The target is a bacterial DUF1905 domain-containing protein, possibly a single domain of it. Its binding site spans several strands and adjoining loops, and the binder is a nanobody.

Target sequence: MSQIGVNFKPGDKVIWWKRIPGGDYVYPVAAVVIALTAKRIKIQGDDDGEIVIRFVPPESLQKRESI

Starting nanobody: QVQLVESGGGLVQPGGSLRLSCAASGSISSLLLVGWYRQAPGEQRESVASMTNLGRLSYADSVKGRFTISRDNAKNTVALQMNSLKPEDTAVYYCHAVKLEYDKTVNYWGQGTQVTVSS

Numbering is sequential along each chain, not by an antibody scheme. All structures and reported effects on binding are computed, not measured.

At the start, binder CDR1 lies against target I15, W17 and P28, while CDR2 and nearby framework reach target W17, D24 to V26 and Q62. CDR3 packs on target I15, Y27 and P28 and forms salt bridges with target K13 and R64. Each step makes substitutions in the parent sequence, the best binder so far, and is compared with it.

Step 1 changes S to G at position 50 and L to Y at position 54, both in CDR2, and ranks higher. Binder L54 lay against target Q62, whereas Y54 packs on target I4 and W17, nonpolar partners suited to an aromatic ring. G50 only grazes target Y25, but removing the side chain may make room, since binder L33 and Y37 now pack on that tyrosine. Neither substitution is tested alone, and both enter the parent sequence.

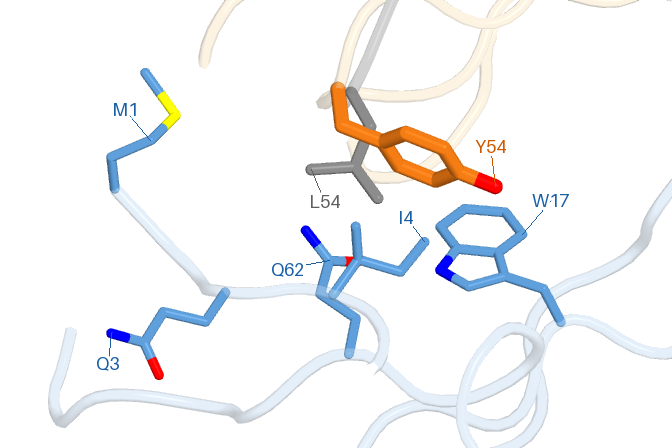
L to Y at position 54 near target I4, W17 and Q62, with the old side chain gray, the new one orange and target residues blue. Only one of the repeated predictions is pictured each time, with dashes for its possible hydrogen bonds; the text follows the consensus of the predictions, so the two can differ.

Step 2 makes two CDR3 substitutions, L to E at position 100 and T to W at position 105. The design ranks lower. E100 replaces packing on target R64 with a salt bridge, and W105 covers target I15, P28 to A30 and R64, where threonine had little contact. However, binder L32 loses target I15 and binder H96 loses target Y27, so the large ring may disturb existing packing.

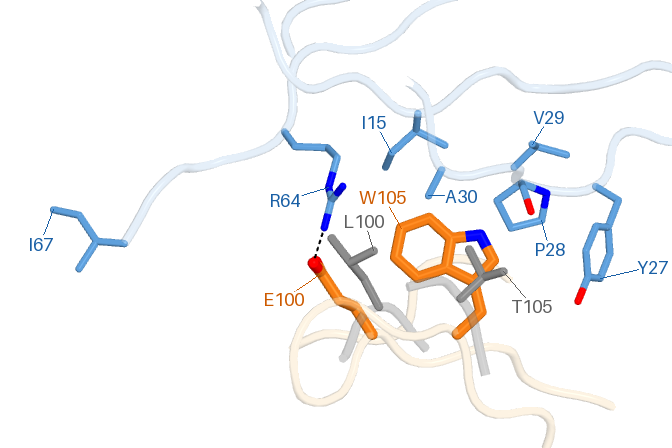
T to W at position 105 and L to E at position 100, with target I15, P28, V29, A30 and R64.

In step 3, L to M at position 33 in CDR1 and L to K at position 100 give a far lower rank. M33 keeps leucine's contacts with target W17, Y25 and P28 but loses Y27. K100 still packs on target R64, placing two positive groups near each other. Repulsion or a poorer methionine fit could contribute, although these modest contact changes do not explain the size of the drop.

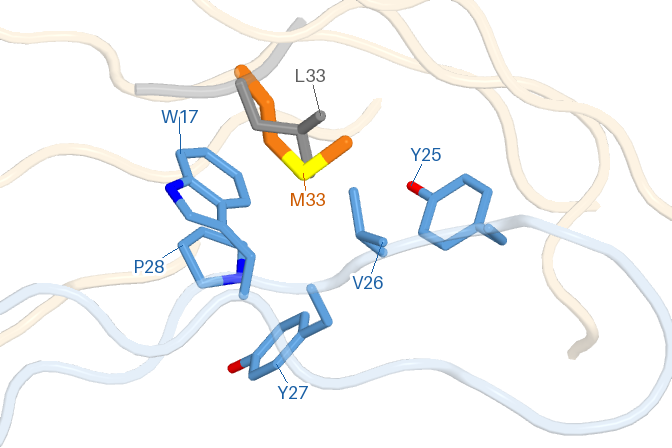
L to M at position 33, with target W17, Y25, Y27 and P28.

Step 4 combines R to D at position 56, S to R at position 58 and T to G at position 105. The rank is about the same. D56 ends the like-charge approach to target R19 but gives up contacts with target D24 and V26. R58 takes these over, including a hydrogen bond to the D24 backbone, which suggests compensation within CDR2. G105, like threonine, makes little contact. The parent sequence is retained.

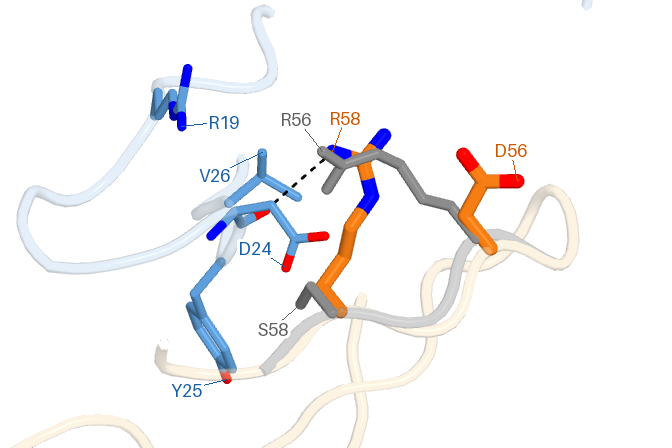
S to R at position 58 and R to D at position 56, with target R19 and D24 to V26.

With R to Y at position 56 and D to E at position 103, step 5 ranks level with the parent sequence. Y56 preserves arginine's contacts, adds a hydrogen bond to target D24 and removes the positive charge near target R19. E103 keeps the salt bridges to target K13 and R64, so either acidic side chain appears to reach this pair. Neither substitution is carried forward.

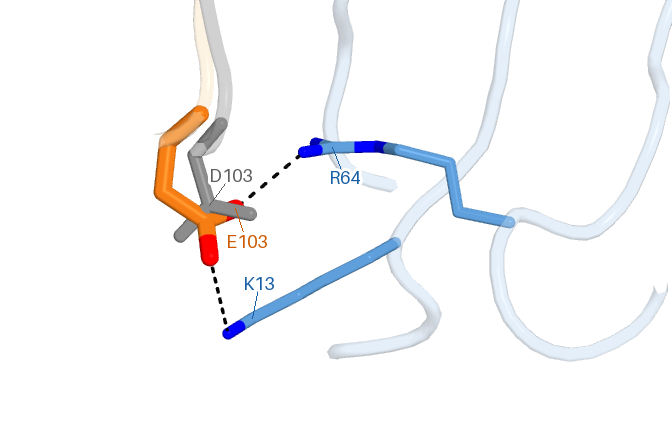
D to E at position 103, with target K13 and R64.

Step 6, L to T at position 33 with S to K at position 58, ranks far lower. The shorter, more polar T33 retains target W17 and P28 but loses Y25 and Y27. K58 moves from target D24 to Y25 and V26, while binder Y37 and H96 lose target Y25 and Y27, respectively. Since another long positive residue at 58 was tolerated in step 4, reduced packing around position 33 is the likelier cause.

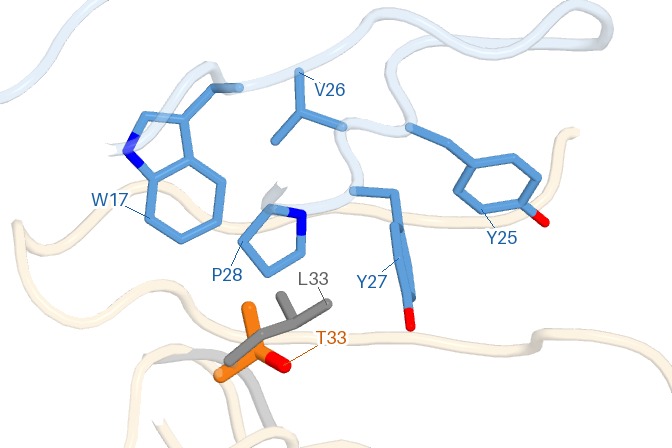
L to T at position 33, with target W17, Y25, Y27 and P28.

Step 7 introduces S to G at position 30, Y to N at position 54 and T to L at position 105, and the rank falls. Position 30 has no stable contact either way. L105 gains packing on target P28, V29 and A30. The small, polar N54 loses target I4 and W17, and neighboring binder N53 loses its hydrogen bond to target Q62. These CDR2 losses plausibly outweigh the CDR3 gain.

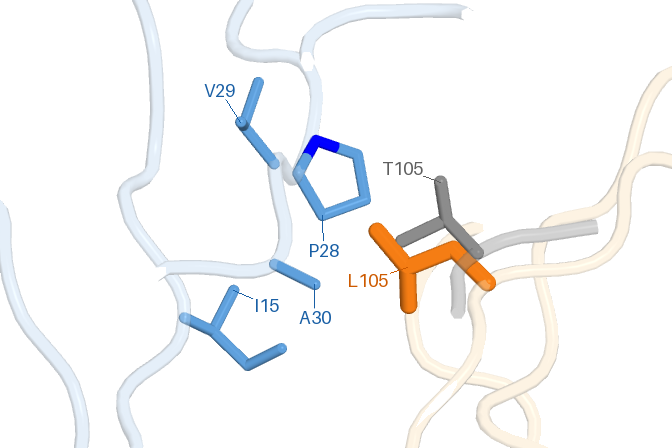
T to L at position 105, with target P28, V29 and A30.

G to L at position 50 and Y to F at position 59 make up step 8, which ranks lower. L50 reaches target V26, but binder L33 loses target W17, Y25 and Y27, as if the added bulk displaces it. F59 lacks the hydrogen bonds that the Y59 backbone made with target D24. Because those bonds did not use the tyrosine hydroxyl, their loss suggests a shift of the chain.

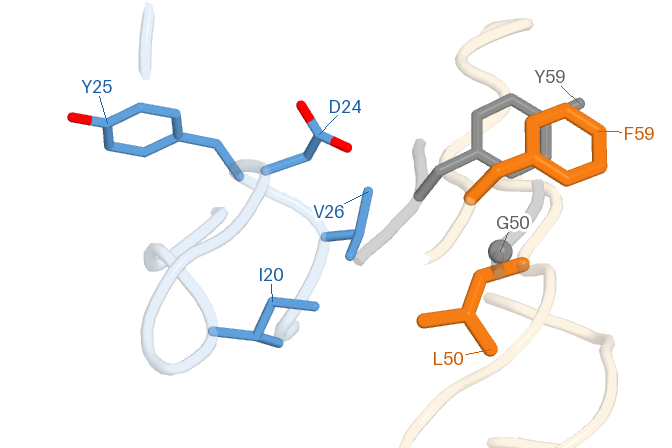
Y to F at position 59 and G to L at position 50, with target D24, Y25 and V26.

Step 9 changes L to Y at position 33, G to F at position 50 and T to V at position 52. It ranks far below the parent sequence. V52 packs on target W17 as threonine did. F50 lies against target Y25 and V26, while Y33 keeps only target P28 and binder Y37 loses target Y25. Two new rings probably crowd a region that leucine and glycine accommodate.

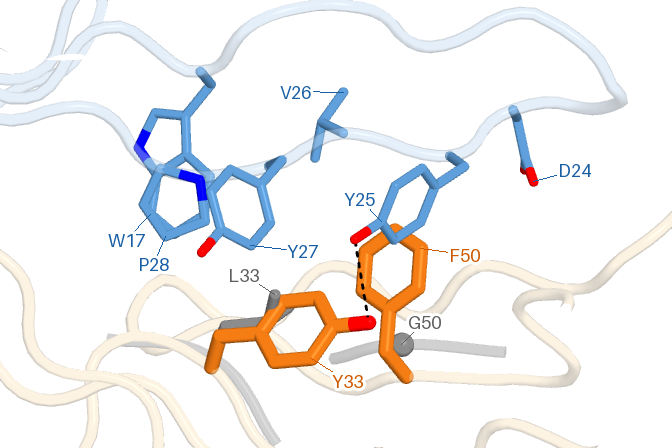
L to Y at position 33 and G to F at position 50, with target W17 and Y25 to P28.

Step 10 brings S to V at position 58, Y to S at position 59 and T to Q at position 105, and ranks higher. V58 extends its packing from target D24 to Y25, and S59 preserves the backbone hydrogen bonds to D24. Where threonine only brushed the surface, Q105 packs on target Y27 and V29 and hydrogen bonds to the backbone of target A30 and D46. Its long side chain and amide tip suit this mix of nonpolar surface and polar backbone, although its share of the gain is not isolated. Binder L33 loses target Y27, apparently a dispensable contact. All three substitutions join the parent sequence.

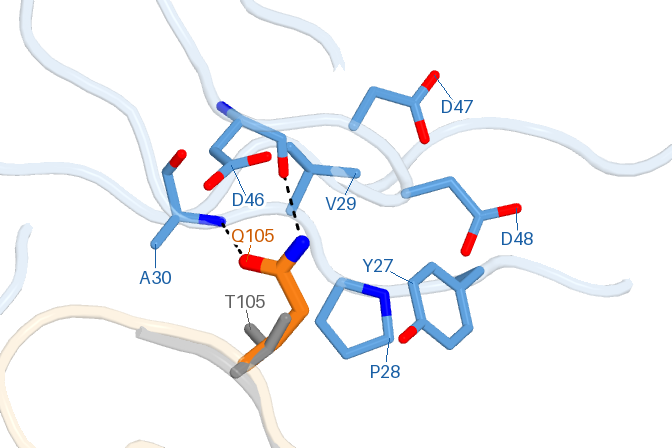
T to Q at position 105, with target Y27, V29, A30 and D46.

In step 11, L to I at position 33 and N to R at position 107 in CDR3 leave the rank essentially unchanged. I33, similar to leucine in size and character, keeps target W17, Y25 and P28. R107 retains asparagine's hydrogen bond and packing with target Y27 and adds a salt bridge to target D48, without an evident net benefit. The parent sequence stays.

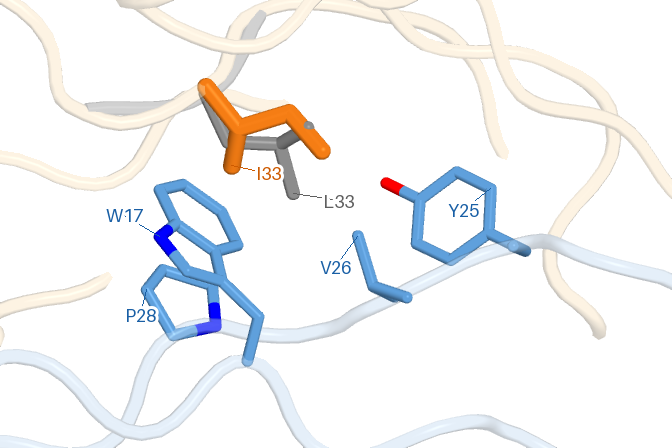
L to I at position 33, with target W17, Y25 and P28.

Step 12 alters CDR2 with G to R at position 50, N to D at position 53 and S to Q at position 59. A far lower rank results. D53 keeps the hydrogen bond to target Q62. R50 packs on target Y25 and bonds to the target V26 backbone, but binder L33, S47 and V58 all lose Y25, and Q59 no longer holds target D24. The arginine appears to intrude on packing shared by several residues.

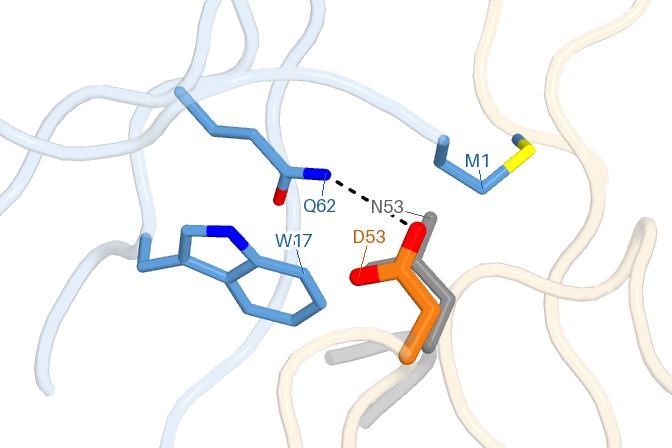
N to D at position 53, with target W17 and Q62.

Step 13 combines L to K at position 33, L to D at position 57 and N to E at position 107, and ranks far lower. Position 57 remains at the fringe of target D24, and E107 keeps its contacts with target Y27. K33 bonds to the target V26 backbone and retains P28 but loses W17 and Y25. Replacing leucine with a charged residue among these rings is the most plausible cost.

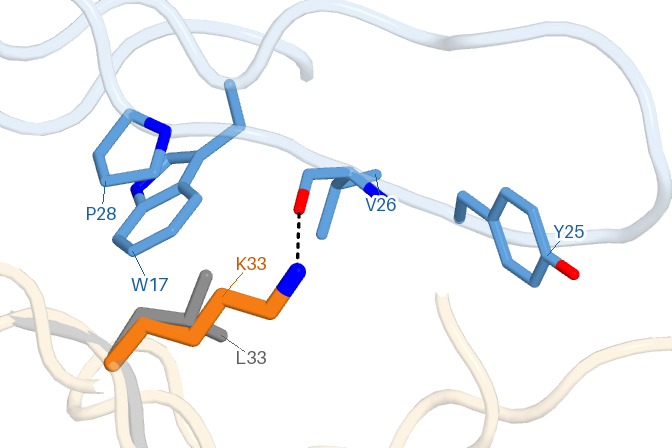
L to K at position 33, with target W17, Y25, V26 and P28.

After G to S at position 50, R to I at position 56 and Q to V at position 105, step 14 also ranks far lower. Neither S50 nor I56 makes a stable contact, and binder L33 and Y37 lose target Y25, reversing gains from step 1. V105 packs on target Y27, V29 and A30 but cannot make glutamine's side-chain hydrogen bonds. Both losses may contribute.

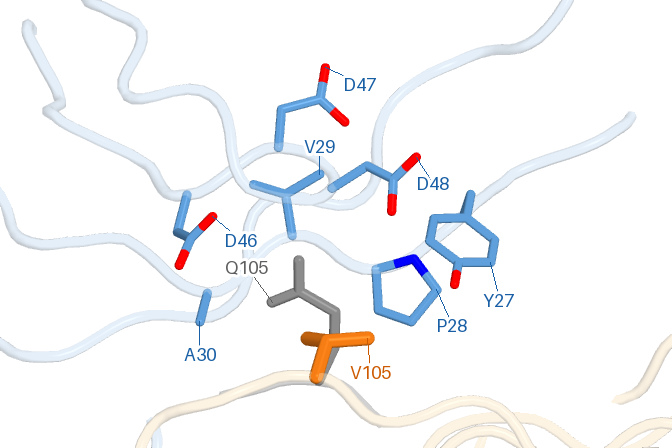
Q to V at position 105, with target Y27, V29, A30 and D46.

Step 15 changes Y to N at position 54, S to Y at position 59 and Q to L at position 105. It ranks below the parent sequence. Y59 keeps the backbone bonds to target D24, but N54 again loses target I4 and W17. L105 trades glutamine's hydrogen bonds for packing on target P28 to A30, while binder H96, V98 and N107 stop packing on target Y27. Weaker contact in both loops probably explains the decline.

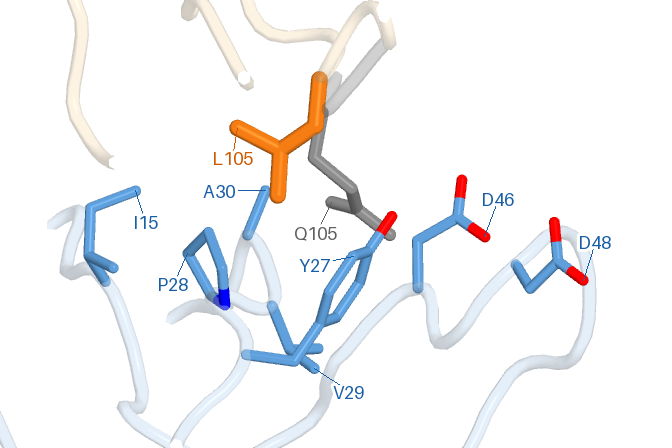
Q to L at position 105, with target Y27 to A30 and D46.

Step 16 pairs Y to K at position 54 with V to W at position 58, and the rank drops sharply. K54 leaves target I4 and W17 for Q62, and binder N53 loses its hydrogen bond there. W58 adds target V26 to valine's contacts, yet binder L33 and Y37 lose target Y25. The larger ring may disrupt packing around that tyrosine, compounding the loss at position 54.

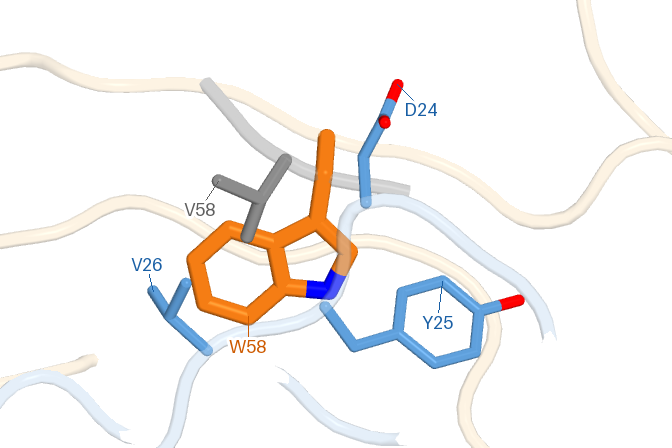
V to W at position 58, with target D24, Y25 and V26.

The best design overall is that of step 10, carrying G50, Y54, V58, S59 and Q105. It ranks far higher than the start, and its interface is predicted with confidence.

Final nanobody: QVQLVESGGGLVQPGGSLRLSCAASGSISSLLLVGWYRQAPGEQRESVAGMTNYGRLVSADSVKGRFTISRDNAKNTVALQMNSLKPEDTAVYYCHAVKLEYDKQVNYWGQGTQVTVSS

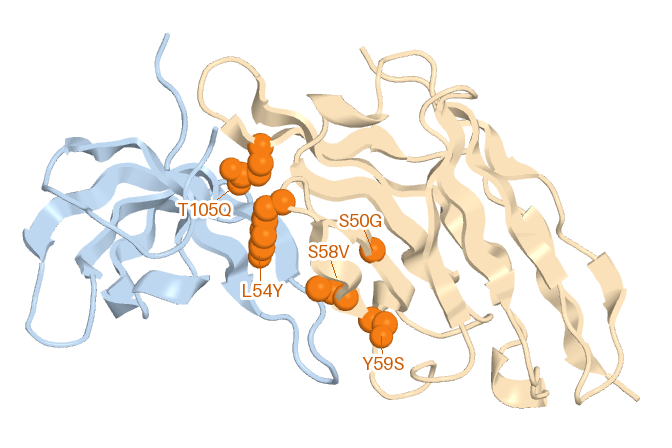
The final complex, with the target pale blue, the binder pale orange and side chains that differ from the start as orange spheres.

Because substitutions were made in groups, preferences at single positions are inferences. The predictions favor leucine or isoleucine at binder position 33 against target W17, Y25 and P28, with glycine at 50 leaving room for binder L33, Y37, S47 and V58 to pack on Y25. They favor tyrosine at 54 against target I4 and W17, and a backbone at 59 placed to bond with target D24. In CDR3, they favor glutamine at 105 for the backbone of target A30 and D46, leucine at 100 against target R64, and an acidic residue at 103 for target K13 and R64.

The predictions argue against any side chain tried at 50, methionine or polar, charged or aromatic residues at 33, asparagine or lysine at 54, a charge at 100, and nonpolar replacements for glutamine at 105. Added contacts repeatedly fail to raise the rank when the existing packing on target W17, Y25 or Y27 is lost.